Designing a nanobody against a DUF2249 domain

A surface that mixes charged and greasy groups is an awkward thing to bind. Polar atoms that give up water need new partners, and a side chain drawn to one charge may be repelled by its neighbor. Our site, on a DUF2249 domain-containing protein from a Vulcanimicrobiota bacterium, poses this problem across a strand, a helix and nearby loops.

The target sequence: MDNQKRIVRLDNRGLAPPEPMMRILTTIEDFDRDTILVANMDREPIFLFAELHDRGFAYSCDPEIGGGYLLKVYRE

The starting nanobody: QVQLQESGGGLVAAGGSLRLSCAASGNTFGINAMGWYRQAPGKERELVASINRAEIEVYADSVKGRFTISRDNAKNTVYLAMASLKPEDTAVYYCAAKESSSPYSVMLRESDVTYWGQGTQVTVSS

All structures and binding outcomes here are computed, not measured. Numbering runs sequentially along each chain, without an antibody numbering scheme.

At the start, the nanobody's CDR2 loop and adjoining framework pair backbone to backbone with the target's Lys5, Ile7 and Arg9, while CDR3 lies against the helix around Thr26 and reaches Asp30. Each design makes replacements in the best nanobody so far, the parent sequence, and succeeds it only if predicted to bind better.

What's the effect of serine in place of Glu57 and glycine in place of Tyr59 on predicted binding?

Result: Strongly negative. In the parent, these CDR2 residues hydrogen-bond through their backbones to the target's Arg9 and Ile7, and Tyr59 also rests against Arg9. The new design finds no reliable pose. Flexible glycine may loosen the paired strand, though either replacement could be responsible.

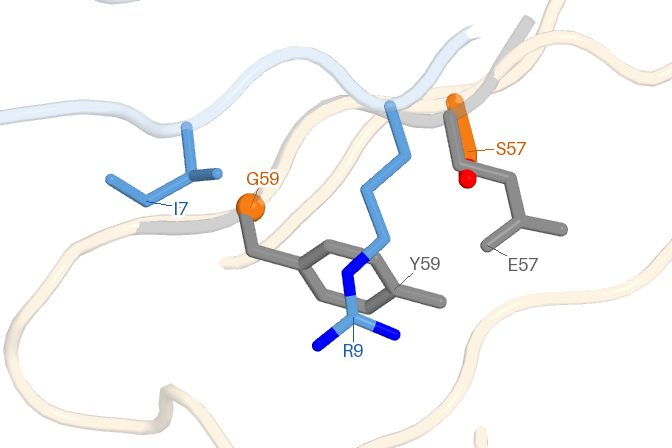
Serine in place of Glu57 and glycine in place of Tyr59, overlaid on the parent's pose near Ile7 and Arg9, with old side chains gray, new ones orange and target residues blue. These views use one predicted model apiece and draw its polar contacts as dashes; the text goes by what most predictions agree on, which may be fewer bonds.

If the parent sequence acquires tyrosine in place of Ser102, which way does predicted binding move?

Result: Downward. This CDR3 serine only grazes the target's Thr26, and with tyrosine the model cannot settle on a complex. The ring may be too bulky here.

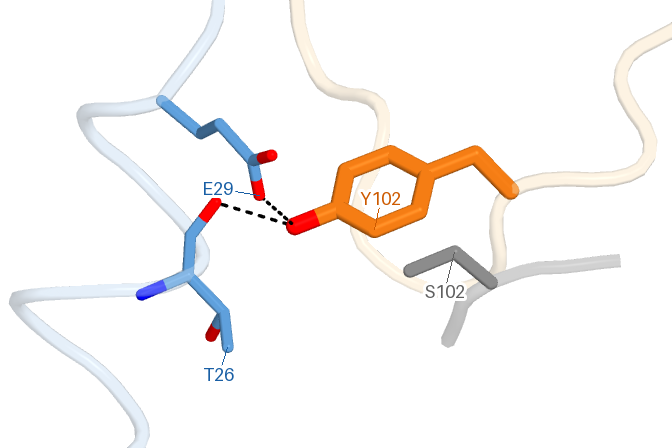
Tyrosine in place of Ser102, with the target's Thr26 and Glu29.

What consequence do tyrosine in place of Val106 and lysine in place of Met107 have?

Result: Predicted binding becomes much weaker. In CDR3, Val106 sits against the target's Thr27, and Met107 against Arg6 and Asp30. No dependable pose survives, perhaps because of the added bulk or the new charge near Arg6.

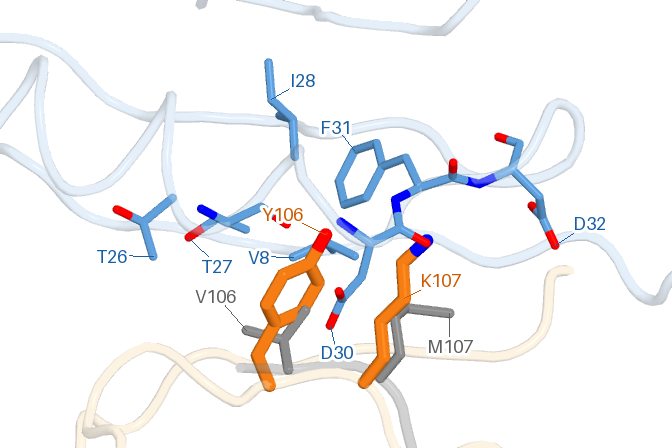
Tyrosine in place of Val106 and lysine in place of Met107, overlaid on the parent's pose near the target's Thr27 and Asp30.

What's the effect of aspartate in place of Glu57, phenylalanine in place of Val58 and phenylalanine in place of Tyr104?

Result: Sharply negative, by prediction. Glu57 pairs with the target's Arg9, Val58 nestles against Arg6 and Val8, and Tyr104 covers Arg23 and Thr26 on the helix. Both halves of the interface change at once, and the resulting pose is too uncertain to single out a cause.

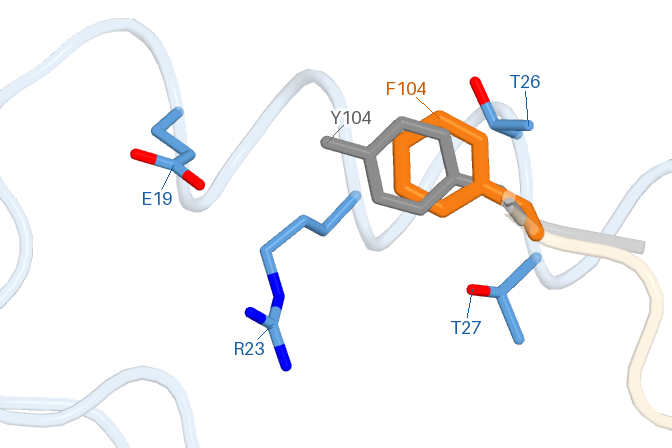
Phenylalanine in place of Tyr104, overlaid on the parent's pose by the target's Glu19, Arg23, Thr26 and Thr27.

With serine in place of Arg109, which way does predicted binding move?

Result: Upward, making this the new parent sequence. Arg109 in CDR3 hydrogen-bonds to the backbone of the target's Asp30, whereas serine makes no lasting contact. The binder's Ile56 now reaches Thr27 and its Leu108 reaches Arg6, while Val58, Val106 and Met107 lose some packing. This reshuffling does not clearly explain the gain.

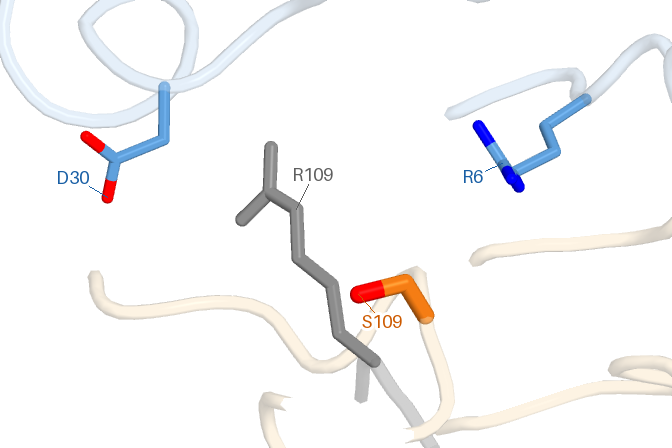
Serine in place of Arg109, with the target's Arg6 and Asp30.

What follows from aspartate in place of Ala54 and threonine in place of Ile56?

Result: Modelled binding becomes far weaker. In CDR2, Ala54 brushes the target's Arg23 and Ile56 lies against Leu10 and Thr27. The design has no convincing pose. Threonine offers less greasy surface to Leu10, which may matter, but the aspartate could also contribute.

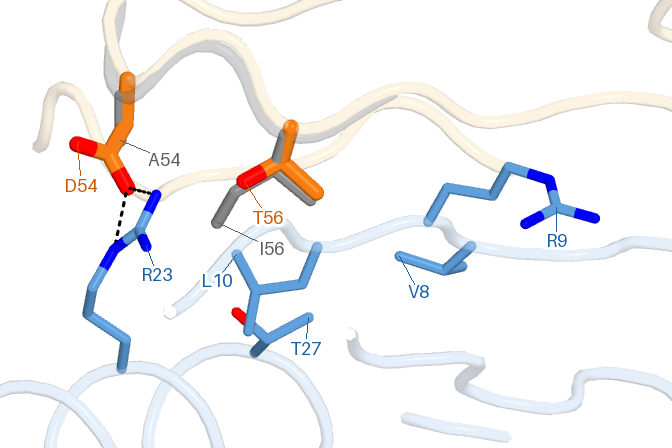
Threonine in place of Ile56 and aspartate in place of Ala54, with the target's Leu10, Arg23 and Thr27.

What's the predicted effect of arginine in place of Ser105?

Result: Positive, and the replacement is kept. In this parent the CDR3 serine has no stable partner. Arginine forms salt bridges with the target's Glu29 and Asp30, and the binder's Tyr104 gains a backbone hydrogen bond to Thr27. A long, positive side chain appears well matched to this acidic pair.

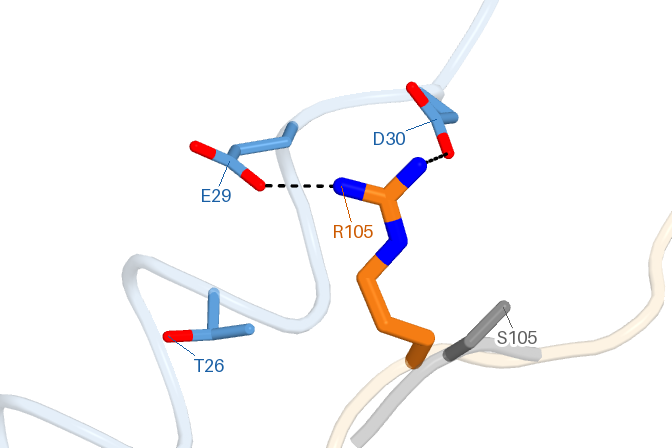
Arginine in place of Ser105, with the target's Thr26, Glu29 and Asp30.

Suppose the parent acquires valine in place of Ile31, threonine in place of Asn52 and arginine in place of Ser109. Where does binding go?

Result: Upward, the model says, and all three carry forward. Binder positions 31 (CDR1) and 52 (CDR2) make no steady contact before or after. The restored Arg109 regains the target's Asp30 backbone and adds a salt bridge to Asp32, despite lying near the positive Arg6. Removing this arginine was favorable earlier, so either its value depends on context or the other replacements supply the gain.

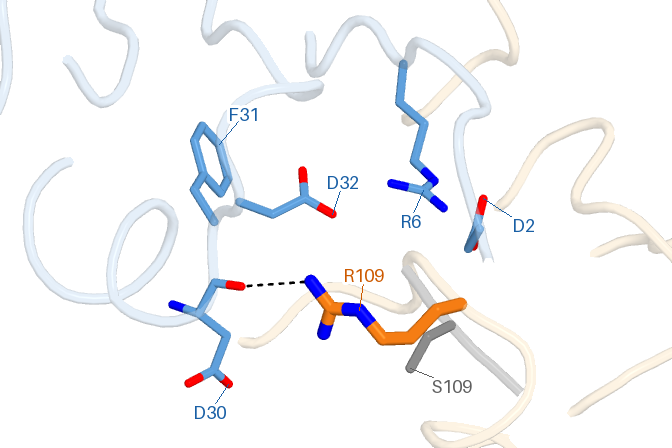
Arginine in place of Ser109, with the target's Arg6, Asp30 and Asp32.

What consequence does histidine in place of Leu108 have?

Result: Predicted binding becomes much weaker. Histidine keeps this CDR3 leucine's contacts with the target's Arg6, Phe31 and Thr35, and even hydrogen-bonds to Thr35. But the binder's Arg105 loses its salt bridge to Asp30, Arg109 loses Asp32, and Asp112 comes close to the like-charged Asp30. The polar ring seems to unsettle the surrounding loop.

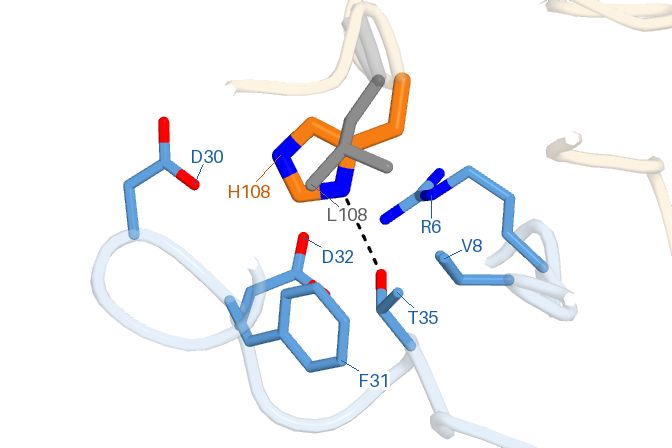
Histidine in place of Leu108, with the target's Arg6, Phe31 and Thr35.

What's the effect of glycine in place of Glu55 and serine in place of Arg105?

Result: Negative, as modelled. Glu55 in CDR2 gives up only a faint touch on the target's Arg9. Serine at 105 loses the Glu29 and Asp30 salt bridges and the packing on Thr26, and the binder's Tyr104 loses its bond to Thr27. This reverses the earlier arginine gain, making position 105 the likelier cause.

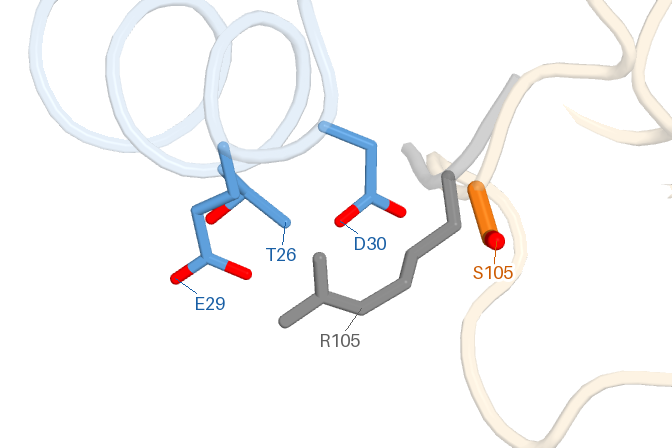
Serine in place of Arg105, with the target's Thr26, Glu29 and Asp30.

Given arginine in place of Tyr59, which way does predicted binding move?

Result: Steeply downward. Tyr59 pairs with the backbone of the target's Ile7, and the arginine design cannot be placed with confidence. Arginine could make the same backbone bond, so the side chain probably matters, perhaps through the lost ring or repulsion from the target's Arg9.

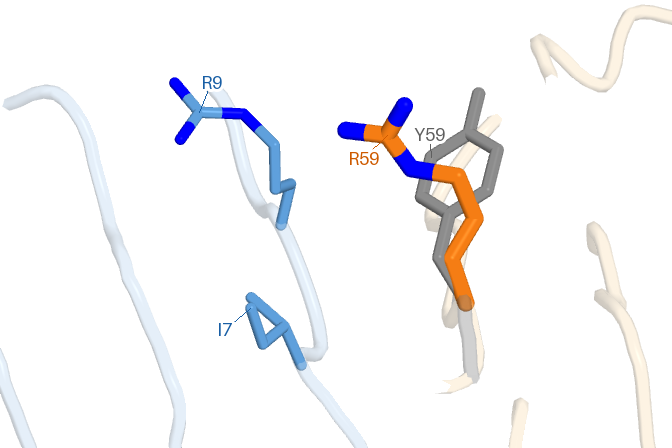
Arginine in place of Tyr59, with the target's Ile7 and Arg9.

What follows from lysine in place of Tyr59 and histidine in place of Arg105?

Result: Binding is expected to be far weaker. Lysine preserves the backbone bond to the target's Ile7, but again puts positive charge near Arg9. Histidine, shorter than arginine and mostly neutral, still touches Thr26 but trades the salt bridges for a hydrogen bond to Glu29. Both replacements are plausible contributors.

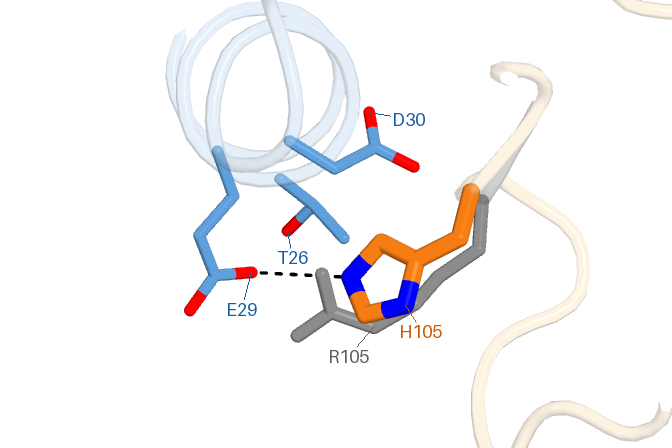
Histidine in place of Arg105, with the target's Thr26, Glu29 and Asp30.

What's the predicted effect of tryptophan in place of Tyr59 and alanine in place of Glu110?

Result: Positive, and both enter the parent sequence. Tryptophan keeps the backbone bond to the target's Ile7, position 110 in CDR3 has no regular contact either way, and the binder's Leu108 leaves Thr35. The contacts don't explain the gain. A larger ring might help, as might removing a negative charge from a loop that faces acidic residues.

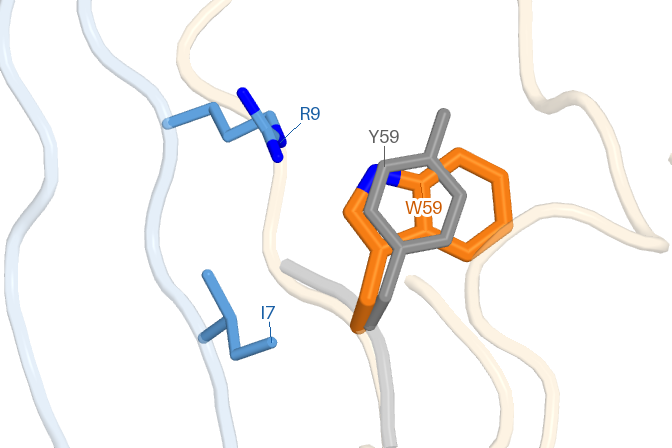
Tryptophan in place of Tyr59, with the target's Ile7 and Arg9.

If the parent acquires isoleucine in place of Ser102, where does predicted binding go?

Result: Downward. Like serine, isoleucine only skims the target's Thr26, so contacts reveal little. Taken with the tyrosine result, this suggests the loop prefers a small residue here.

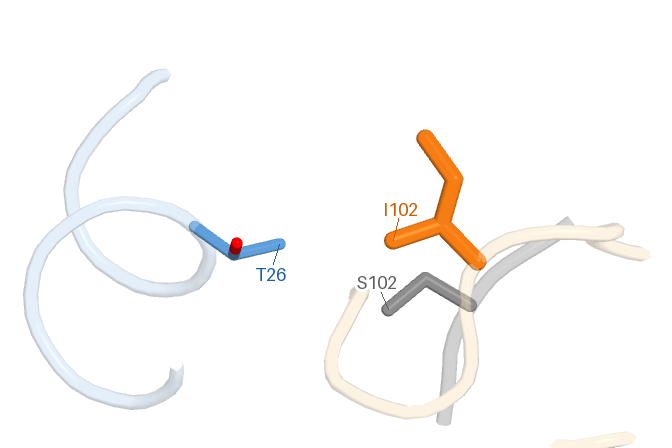
Isoleucine in place of Ser102, with the target's Thr26.

What consequence do glutamine in place of Ile56, tyrosine in place of Trp59 and isoleucine in place of Ser102 have?

Result: Computed binding becomes much weaker. Glutamine still touches the target's Leu10 and adds a hydrogen bond to Thr27, while the binder's Tyr104 loses its own bond to that threonine. Contacts at 59 and 102 are unchanged. Isoleucine alone costs less, so the other replacements probably add to the drop.

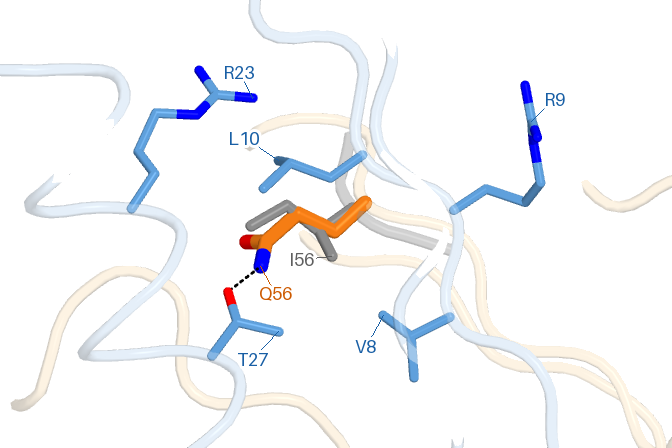
Glutamine in place of Ile56, with the target's Leu10 and Thr27.

What's the predicted effect of proline in place of Arg109?

Result: Negative. Proline gives up the bonds to the target's Asp30 and Asp32, and the binder's Leu108 loses its backbone bond to Arg6. Since serine was once favored here, proline's rigid backbone may matter as much as the missing charge.

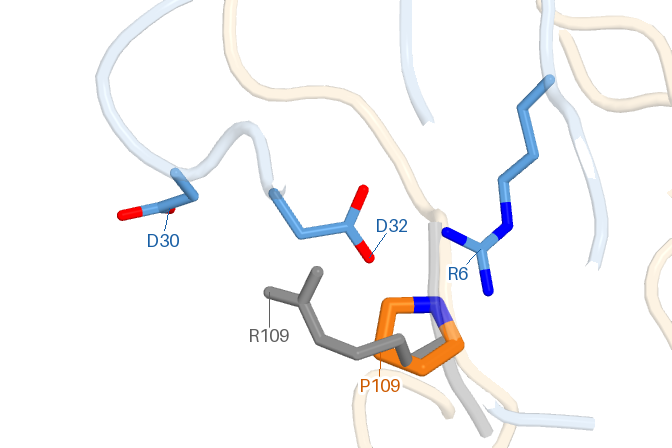
Proline in place of Arg109, with the target's Arg6, Asp30 and Asp32.

With proline in place of Leu108, which way does predicted binding move?

Result: Far downward. The backbone bond to the target's Arg6 remains, but packing shifts from Arg6 and Phe31 to Asp30. Like charges also approach, the binder's Lys64 nearing Arg9 and its Asp112 nearing Asp30. As with histidine, losing leucine's shape seems to misalign the loop.

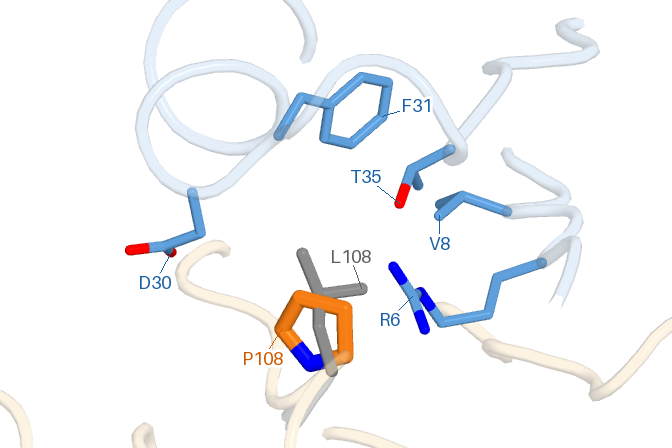
Proline in place of Leu108, with the target's Arg6, Asp30 and Phe31.

What follows from leucine in place of Ile56?

Result: Predicted binding becomes far weaker. Leucine keeps the contact with the target's Leu10 and adds Thr27, so the contacts don't account for the loss. Threonine and glutamine also appeared in poor designs, hinting that this position wants isoleucine's combination of greasiness and branching next to the backbone.

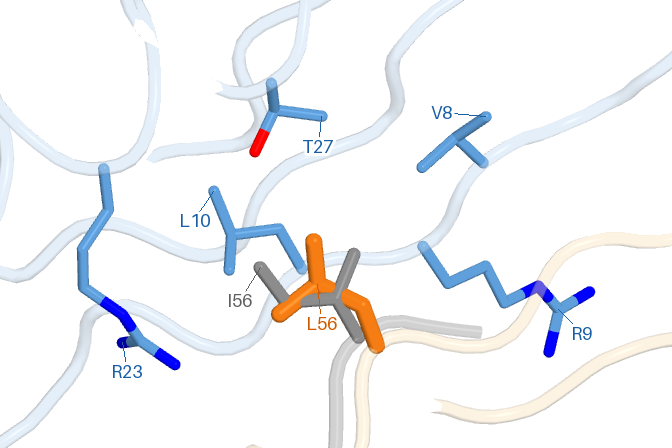
Leucine in place of Ile56, with the target's Leu10 and Thr27.

The best design is the one that introduces Trp59 and Ala110. It also carries Val31, Thr52 and Arg105, with Arg109 restored. It has a confidently modelled interface and is predicted to bind far better than the starting nanobody.

Its sequence: QVQLQESGGGLVAAGGSLRLSCAASGNTFGVNAMGWYRQAPGKERELVASITRAEIEVWADSVKGRFTISRDNAKNTVYLAMASLKPEDTAVYYCAAKESSSPYRVMLRASDVTYWGQGTQVTVSS

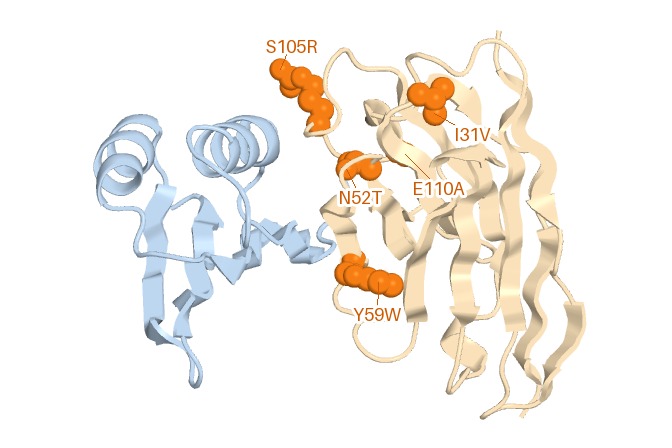
The final complex, with the target pale blue, the binder pale orange and side chains that differ from the start as orange spheres.

So what does this target want? The predictions favor backbone pairing from binder positions 57, 59 and 61 to the target's Arg9, Ile7 and Lys5, with an aromatic residue at 59, Val58 against Val8 and Ile56 against Leu10. In CDR3 they favor Leu108 against the target's Arg6 and Phe31, and a long positive side chain at 105 for Glu29 and Asp30. The best design also lays Tyr104 along the target's helix and points Arg109 toward Asp32, though that arginine's value may depend on context.

The predictions argue against positive charge at binder position 59, bulk at 102, proline at 108 or 109, and trading Ile56 or Leu108 for other shapes, even when the newcomer adds a contact.